Fitting a nanobody to the chemotaxis protein CheW

The starting design is a 117-residue nanobody that rests all three CDR loops and part of its framework against CheW, a chemotaxis protein from Methanomicrobiales. All structures and outcomes here are computed predictions, with no binding measurements behind them. Residues are numbered sequentially along each chain, not by an antibody scheme.

Target: MAASVDVVEFQLGEEHYALDIQIAREIVEMMPITPLPRAPRYLAGIINLRGEITNIIDLRNLLGLPESDGMEGQKIVVLMPDAAGGSNIGIIVDDVHSVIQVREEDIERINEGITSSISSYVKGIIKIGCEGDEKAKTLIIWLDVQKVINDLGNYQNAP

Starting nanobody: QVQLQESGGGLVQPGGSLRLSCAASGFTDSIRMMRWYRQAPGEEREFVAFIFIRGGSTNYADSVKGRFTISRDNGKNTLYLQMNSLKPEDTAVYFCVALDESSRDSWGQGTQVTVSS

Folding the sequences together gives this model.
Amino acid sequence: MAASVDVVEFQLGEEHYALDIQIAREIVEMMPITPLPRAPRYLAGIINLRGEITNIIDLRNLLGLPESDGMEGQKIVVLMPDAAGGSNIGIIVDDVHSVIQVREEDIERINEGITSSISSYVKGIIKIGCEGDEKAKTLIIWLDVQKVINDLGNYQNAP
Amino acid sequence: QVQLQESGGGLVQPGGSLRLSCAASGFTDSIRMMRWYRQAPGEEREFVAFIFIRGGSTNYADSVKGRFTISRDNGKNTLYLQMNSLKPEDTAVYFCVALDESSRDSWGQGTQVTVSS
Repeated sequence: MAASVDVVEFQLGEEHYALDIQIAREIVEMMPITPLPRAPRYLAGIINLRGEITNIIDLRNLLGLPESDGMEGQKIVVLMPDAAGGSNIGIIVDDVHSVIQVREEDIERINEGITSSISSYVKGIIKIGCEGDEKAKTLIIWLDVQKVINDLGNYQNAP
Repeated sequence: QVQLQESGGGLVQPGGSLRLSCAASGFTDSIRMMRWYRQAPGEEREFVAFIFIRGGSTNYADSVKGRFTISRDNGKNTLYLQMNSLKPEDTAVYFCVALDESSRDSWGQGTQVTVSS
């Protein structure tokens, strides 16, 4: 019997993404972010979340997606420290939707090729929707957020 | 270990309201997130709503947004689901789930909600 995993569905632009529920510590409404001088472009800045300084990653910028125009309803997904290399890290998303139970039969693996940079961070494509009509199913990009964050910690060209 | 007990289910007419409760006991200080799921006969379990214990952030499935409200009583370790404007498609067994600091889920036994005229 294949195990299932719960993922949190979130939105970046017009596309749907997901991350493992296990790595989400909390979700907060967008709040003013204090920018840091000379920070990498993907680092939006820091917030003080109930006394904890939290680094805020602009996930759209990090993934090379079009920038948003300060959209209403944005959220910050604060990660479990274990998923963030022991750091307090939050990621900006445009909206948070639901929790989806994912089974192996719902997942399509991405072959290497045209999207090699983002495909290395993709656990798979989740297909949900009409049973028996693959063309009517909604596609959700299941991101390996932990790998994304770990690669930031190993990023040697940050100057 | 966290233990959960749901209550408040029952039969209700379309358009009616119902309030579910989930009493948590045991190592409740380890809970970081609580959720409601539901399961109709022959269907997969469906997410309904979540609440994070720190900060109180909530979100809802689109199918219930605007009609259901998740909340908790900080002093009683009780999770609530206020269900308004109920529809026949809300008929299901509703489960309370707690996610602890070790990323383990604890499930309640479920409470039946039936929306029928």

In CDR1, R32 hydrogen-bonds to the backbone of target Q22 and A24, while M33 and R35 lie against target I21. The binder's R35 and Y37 both engage target D6. In CDR2, F50, F52 and S57 gather around target I27, and nearby framework residue F47 covers target S98 and V99. Each trial mutates the best design so far, the incumbent, and is compared with it.

Does R54→V + E101→Y strengthen binding? Result: no, predicted binding stays about the same. In CDR2, R54 forms a salt bridge with target E52 but also sits near the positive R25 and R50. Valine gives up both attraction and repulsion, which may cancel, and rests on target E26. In CDR3, tyrosine settles against target M80, which the glutamate only grazed. The starting design stays.

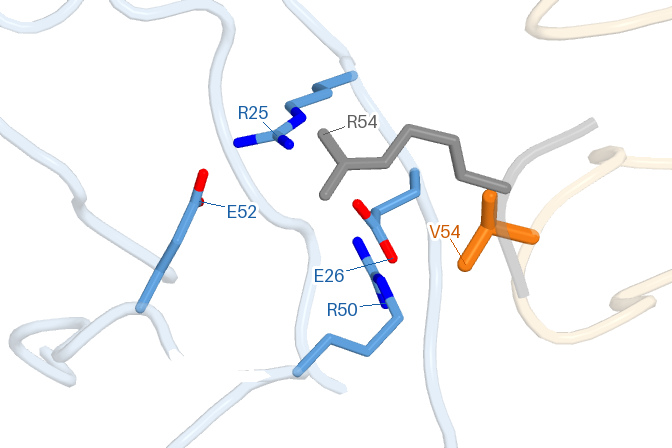
R54→V beside target R25, E26, R50 and E52, with the old side chain gray, the new one orange and target residues blue. Here and below, any dashes link polar atoms that lie close in one sampled model; some don't hold up in repeat predictions, and the text doesn't count them.

Does R32→L + S57→F leave binding unchanged? Result: no, predicted binding drops sharply. Leucine cannot make the arginine's hydrogen bonds to target Q22 and A24, and phenylalanine lacks the hydroxyl that serine offers the backbone of target I27. The variant has no reliable modelled pose, so either change could be responsible.

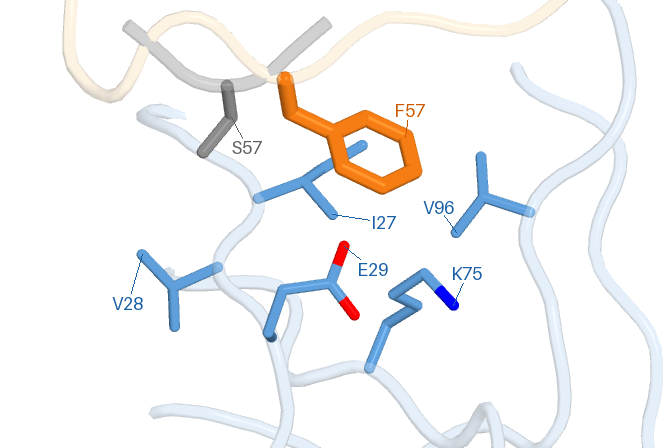
S57→F with target I27, V28, E29, K75 and V96.

Is R32→Y + R54→D harmful or helpful to the complex? Result: very harmful, by prediction. Tyrosine replaces a flexible CDR1 side chain with a rigid ring. Aspartate might suit target R25 and R50, but it also brings negative charge toward E26 and E52. No dependable pose emerges to show which change matters.

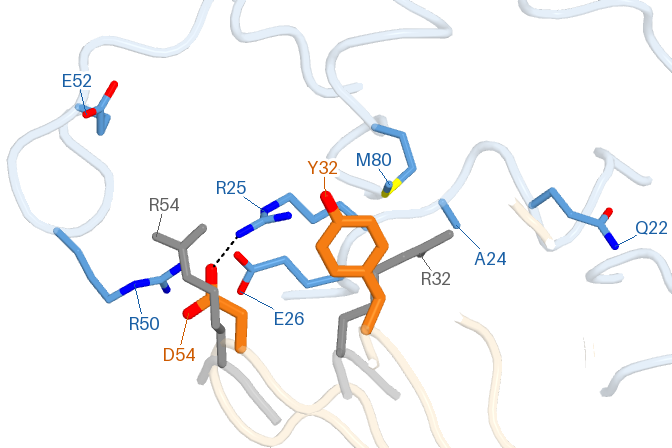
R32→Y + R54→D with target Q22, A24, R25, E26, R50, E52 and M80.

Does F52→H tighten the complex? Result: no, computed binding gets weaker. The binder's F52 lies across target A24, R25, E26 and I27. Histidine keeps a ring but is more polar, and the placement becomes uncertain. Since this mutation comes alone, it suggests that the position needs a nonpolar side chain.

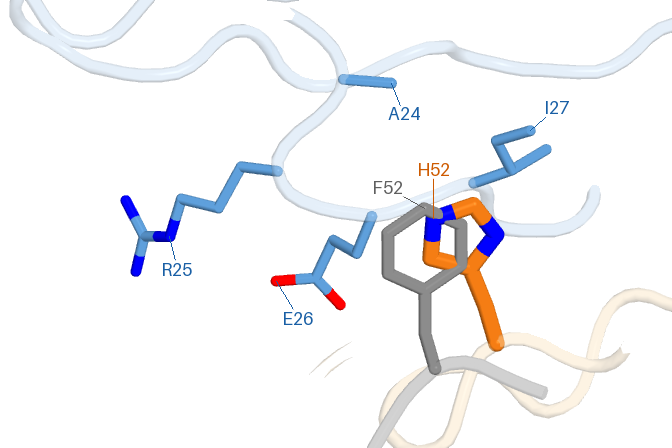
F52→H with target A24, R25, E26 and I27.

Does binding stay the same with R54→W + S57→K? Result: no, it is predicted to fall a long way. Tryptophan puts a bulky ring where arginine paired with target E52, and lysine puts a long, charged chain where serine nestled against target I27. With no trustworthy pose, the cause stays open.

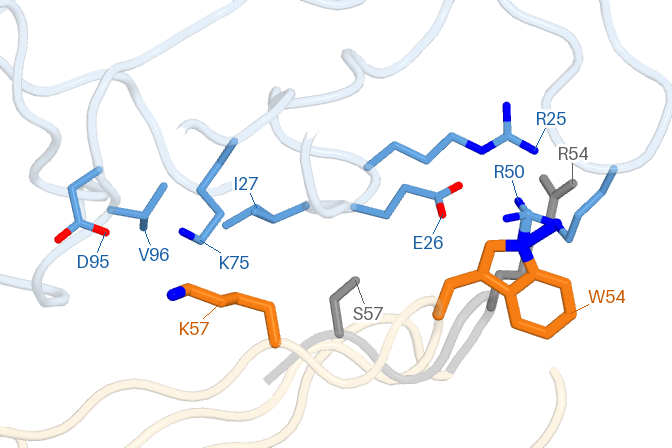
R54→W + S57→K with target R25, E26, I27, R50, K75, D95 and V96.

Does R54→Y + S57→W hurt or help? Result: neither; the modelled effect is roughly neutral. Tyrosine trades the arginine's charge interactions for packing on target E26 and R50. Tryptophan loses the serine's hydrogen bond but spreads over target I27, V96 and V99. The nanobody shifts, bringing its F50 onto target I21 and taking its R35 off that residue. Bulk at binder position 57 can evidently be accommodated, so size alone is a poor explanation for the earlier losses. The starting design remains the incumbent.

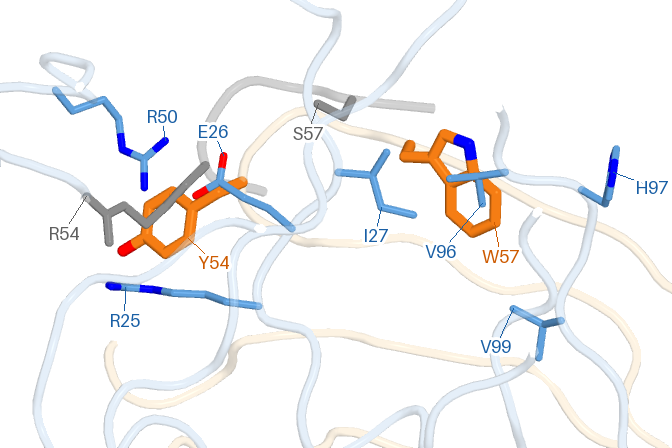
R54→Y + S57→W with target R25, E26, I27, R50, V96, H97 and V99.

Does R32→L + R35→G improve binding? Result: no, predicted binding gets much weaker, and the pose is unresolved. These CDR1 changes remove the side chains that hydrogen-bond to target Q22 and A24 and form a salt bridge with target D6. Glycine also leaves nothing to rest on target I21. Both variants containing R32→L fare badly, but neither isolates it.

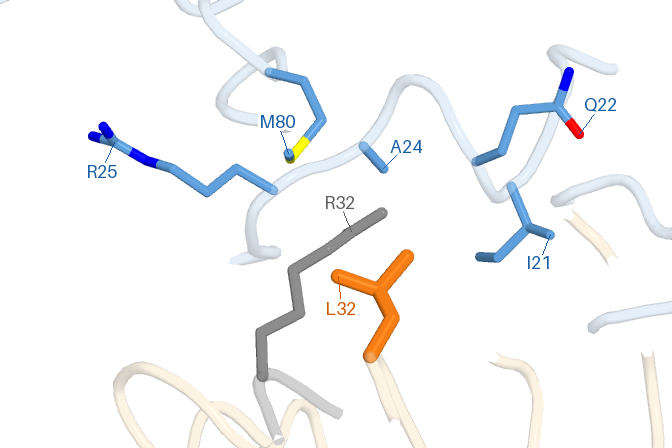
R32→L with target I21, Q22, A24, R25 and M80.

Does N59→S leave binding as it is? Result: yes, it is essentially unchanged in the prediction. This CDR2 asparagine hydrogen-bonds to the backbone of target V96, and serine bonds to the backbone of neighboring H97 instead. A small polar group seems able to find a partner along this strand either way. The binder's R54 also loses its salt bridge to target E52, with no evident net cost. N59 is retained.

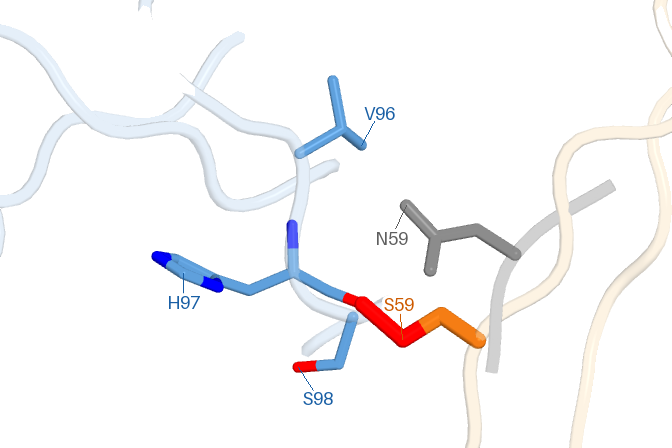
N59→S with target V96, H97 and S98.

Is F52→L + S103→R harmful or helpful? Result: helpful, with a large predicted gain, and this becomes the incumbent. Leucine keeps nonpolar contact with target R25, E26 and I27 while letting go of A24. In CDR3, serine only brushed target Q22, whereas arginine lies along Q22 and I23 and forms a salt bridge with D82. The pose shifts too. Binder F50 picks up target V8 and I21, and binder F47 makes a backbone hydrogen bond to target Q101, while the binder's R32 loses its bonds to target Q22 and A24. The new salt bridge is an appealing explanation, though this trial cannot divide the credit.

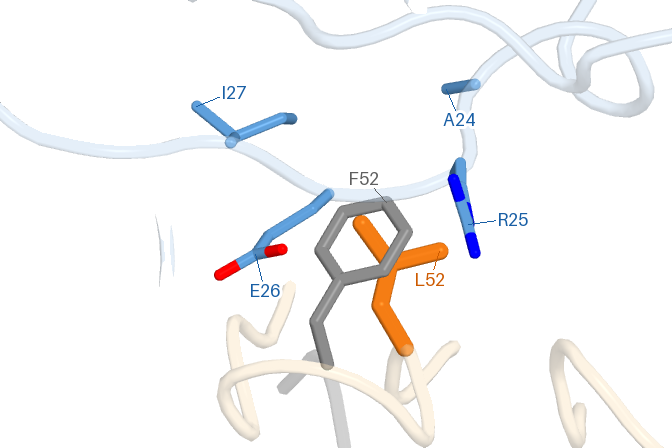
F52→L with target A24, R25, E26 and I27.

Does M33→F + R54→K strengthen binding? Result: no, computed binding is far weaker. In CDR1, a pliable methionine against target I21 becomes a stiff ring that may not fit. Lysine keeps the charge of R54, which now bridges to target E26 and E52, but shortens its reach. The pose is too uncertain to test either idea.

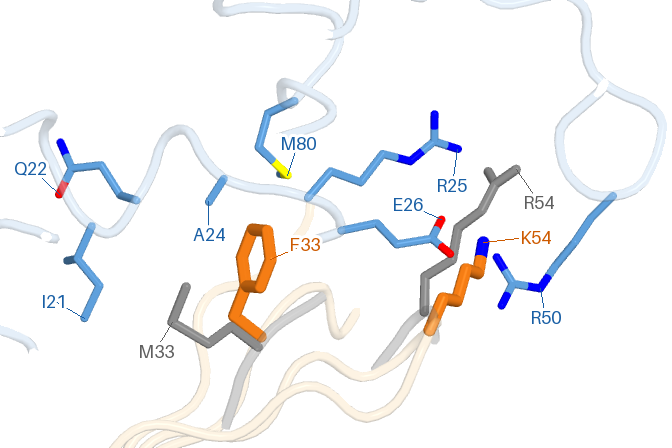
M33→F + R54→K, laid onto the earlier design's pose, with target I21, Q22, A24, R25, E26, R50 and M80.

Is binding unaffected by E101→K + R103→F? Result: no, predicted binding goes down steeply, with no convincing pose. Lysine reverses a CDR3 charge that only skims target M80 and D82. Phenylalanine might still lie against target Q22 and I23, but it cannot replace the arginine's salt bridge to D82, a plausible reason for the loss.

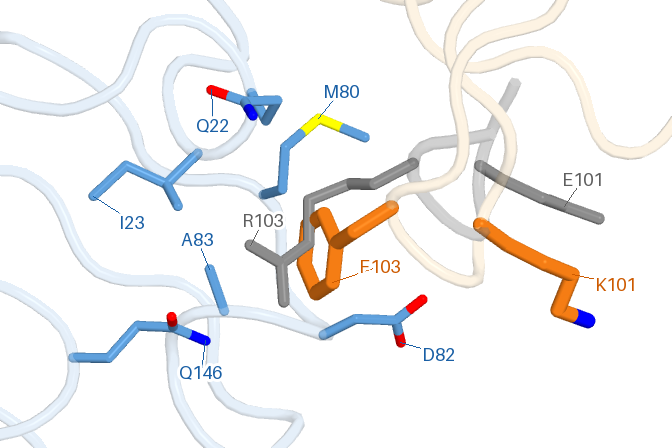
E101→K + R103→F with target Q22, I23, M80, D82, A83 and Q146.

Does R32→T harm or help the complex? Result: it helps predicted binding and becomes the incumbent. Since the pose shifted, R32 has simply rested on target M80, and threonine does the same, so the contacts do not explain the gain. Perhaps a compact side chain costs less to hold in place than an arginine that has lost its hydrogen-bond partners. The earlier leucine and tyrosine came with other mutations and a different parent, making them poor comparisons.

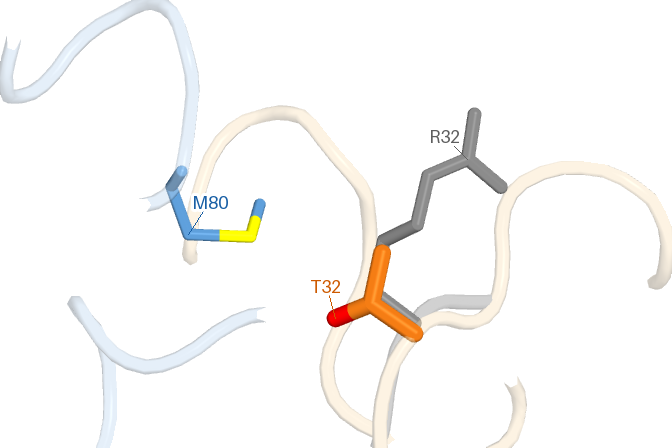
R32→T with target M80.

Does L52→F + R103→F make binding stronger? Result: no, it is predicted to be much weaker, and the nanobody has no reliable placement. The first change restores the original ring beside target R25, E26 and I27. The second again removes the positive partner of target D82, and is the mutation this trial shares with the unfavorable E101→K + R103→F.

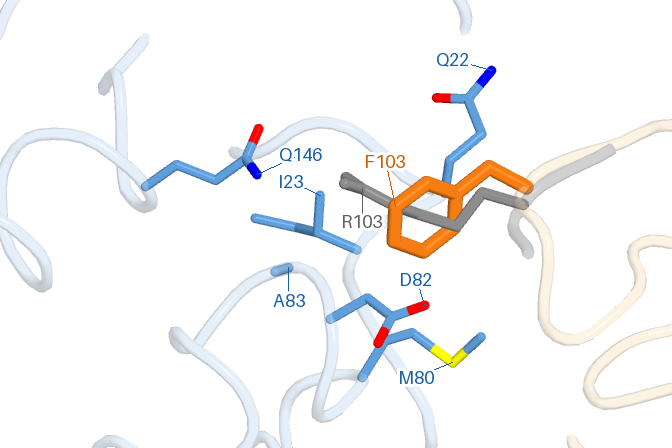
R103→F with target Q22, I23, M80, D82, A83 and Q146.

Does L52→F + G55→N leave binding unchanged? Result: yes, modelled binding is about level, and the incumbent stays. Phenylalanine regains target A24. In CDR2, asparagine replaces a glycine at the fringe of target E26 and R50 and hydrogen-bonds to the backbone of target I27. Elsewhere, binder D62 loses its bond to target S98. Unless the asparagine is masking a cost, either phenylalanine or leucine serves at binder position 52, which points to R103 as the main source of the earlier large gain.

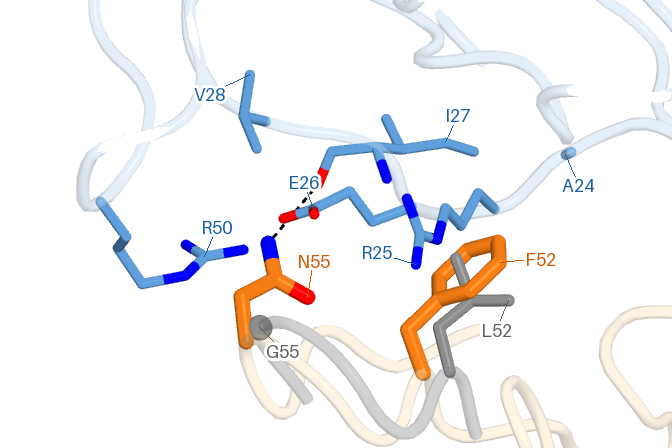
L52→F + G55→N with target A24, R25, E26, I27, V28 and R50.

Is R54→K + L99→Q harmful or helpful? Result: helpful in the prediction, and both mutations are kept. Lysine still lies against target R25 and E26. It gives up the salt bridges to E26 and E52 but escapes the like charge of R50. In CDR3, glutamine preserves the leucine's packing on target Q22 and adds a hydrogen bond to its backbone. Binder Y60 also gains a backbone-to-backbone bond with target V99. Neither mutation can claim the gain alone, but lysine is tolerated here, which makes M33→F the likelier culprit in their earlier pairing.

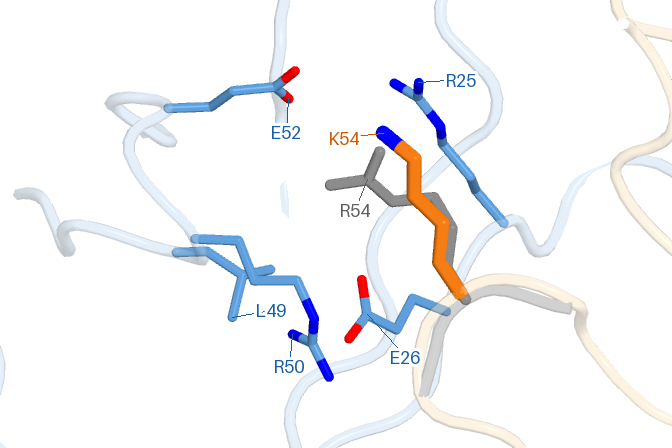
R54→K with target R25, E26, L49, R50 and E52.

This design is the best overall. It carries R32→T + F52→L + R54→K + L99→Q + S103→R, has a confidently modelled interface, and is predicted to bind far better than the start.

Final nanobody: QVQLQESGGGLVQPGGSLRLSCAASGFTDSITMMRWYRQAPGEEREFVAFILIKGGSTNYADSVKGRFTISRDNGKNTLYLQMNSLKPEDTAVYFCVAQDESRRDSWGQGTQVTVSS

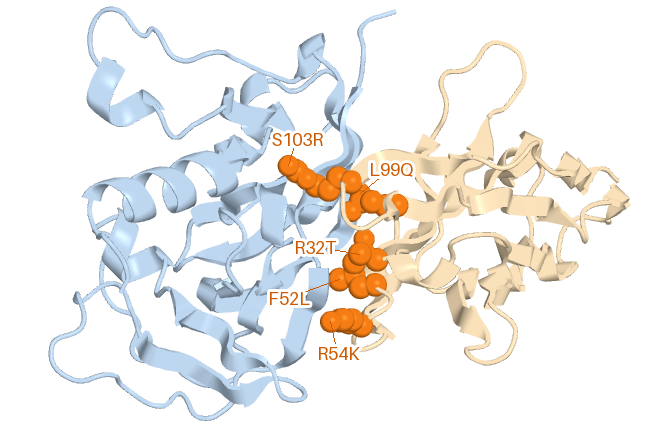
The final complex, with the target pale blue, the binder pale orange and side chains that differ from the start as orange spheres.

For this target, the predictions favor a nonpolar center bordered by polar contacts. Binder M33, F47 and F50 together cover target V8, I21 and V99, while leucine or phenylalanine at binder position 52 lies along the R25 to I27 strand. Around them, binder Y37 hydrogen-bonds to target D6, S57 to the backbone of target I27, and N59, Y60, D62 and K65 to the target's H97 to V99 strand.

In CDR3, the predictions favor arginine at 103, which pairs with target D82 and, in the final model, hydrogen-bonds to Q146. Glutamine at binder position 99 suits the backbone of target Q22, and in this pose threonine is preferred to arginine at binder position 32, beside target M80. Binder position 54 faces mixed charges and seems not to need a salt bridge.

The clearest things to avoid are histidine at binder position 52 and, on evidence from paired mutations, phenylalanine at 103. Phenylalanine at 33 is also suspect. Leucine or tyrosine at 32, glycine at 35, aspartate or tryptophan at 54, phenylalanine or lysine at 57 and lysine at 101 appear only in unfavorable pairs, so their individual effects remain unknown.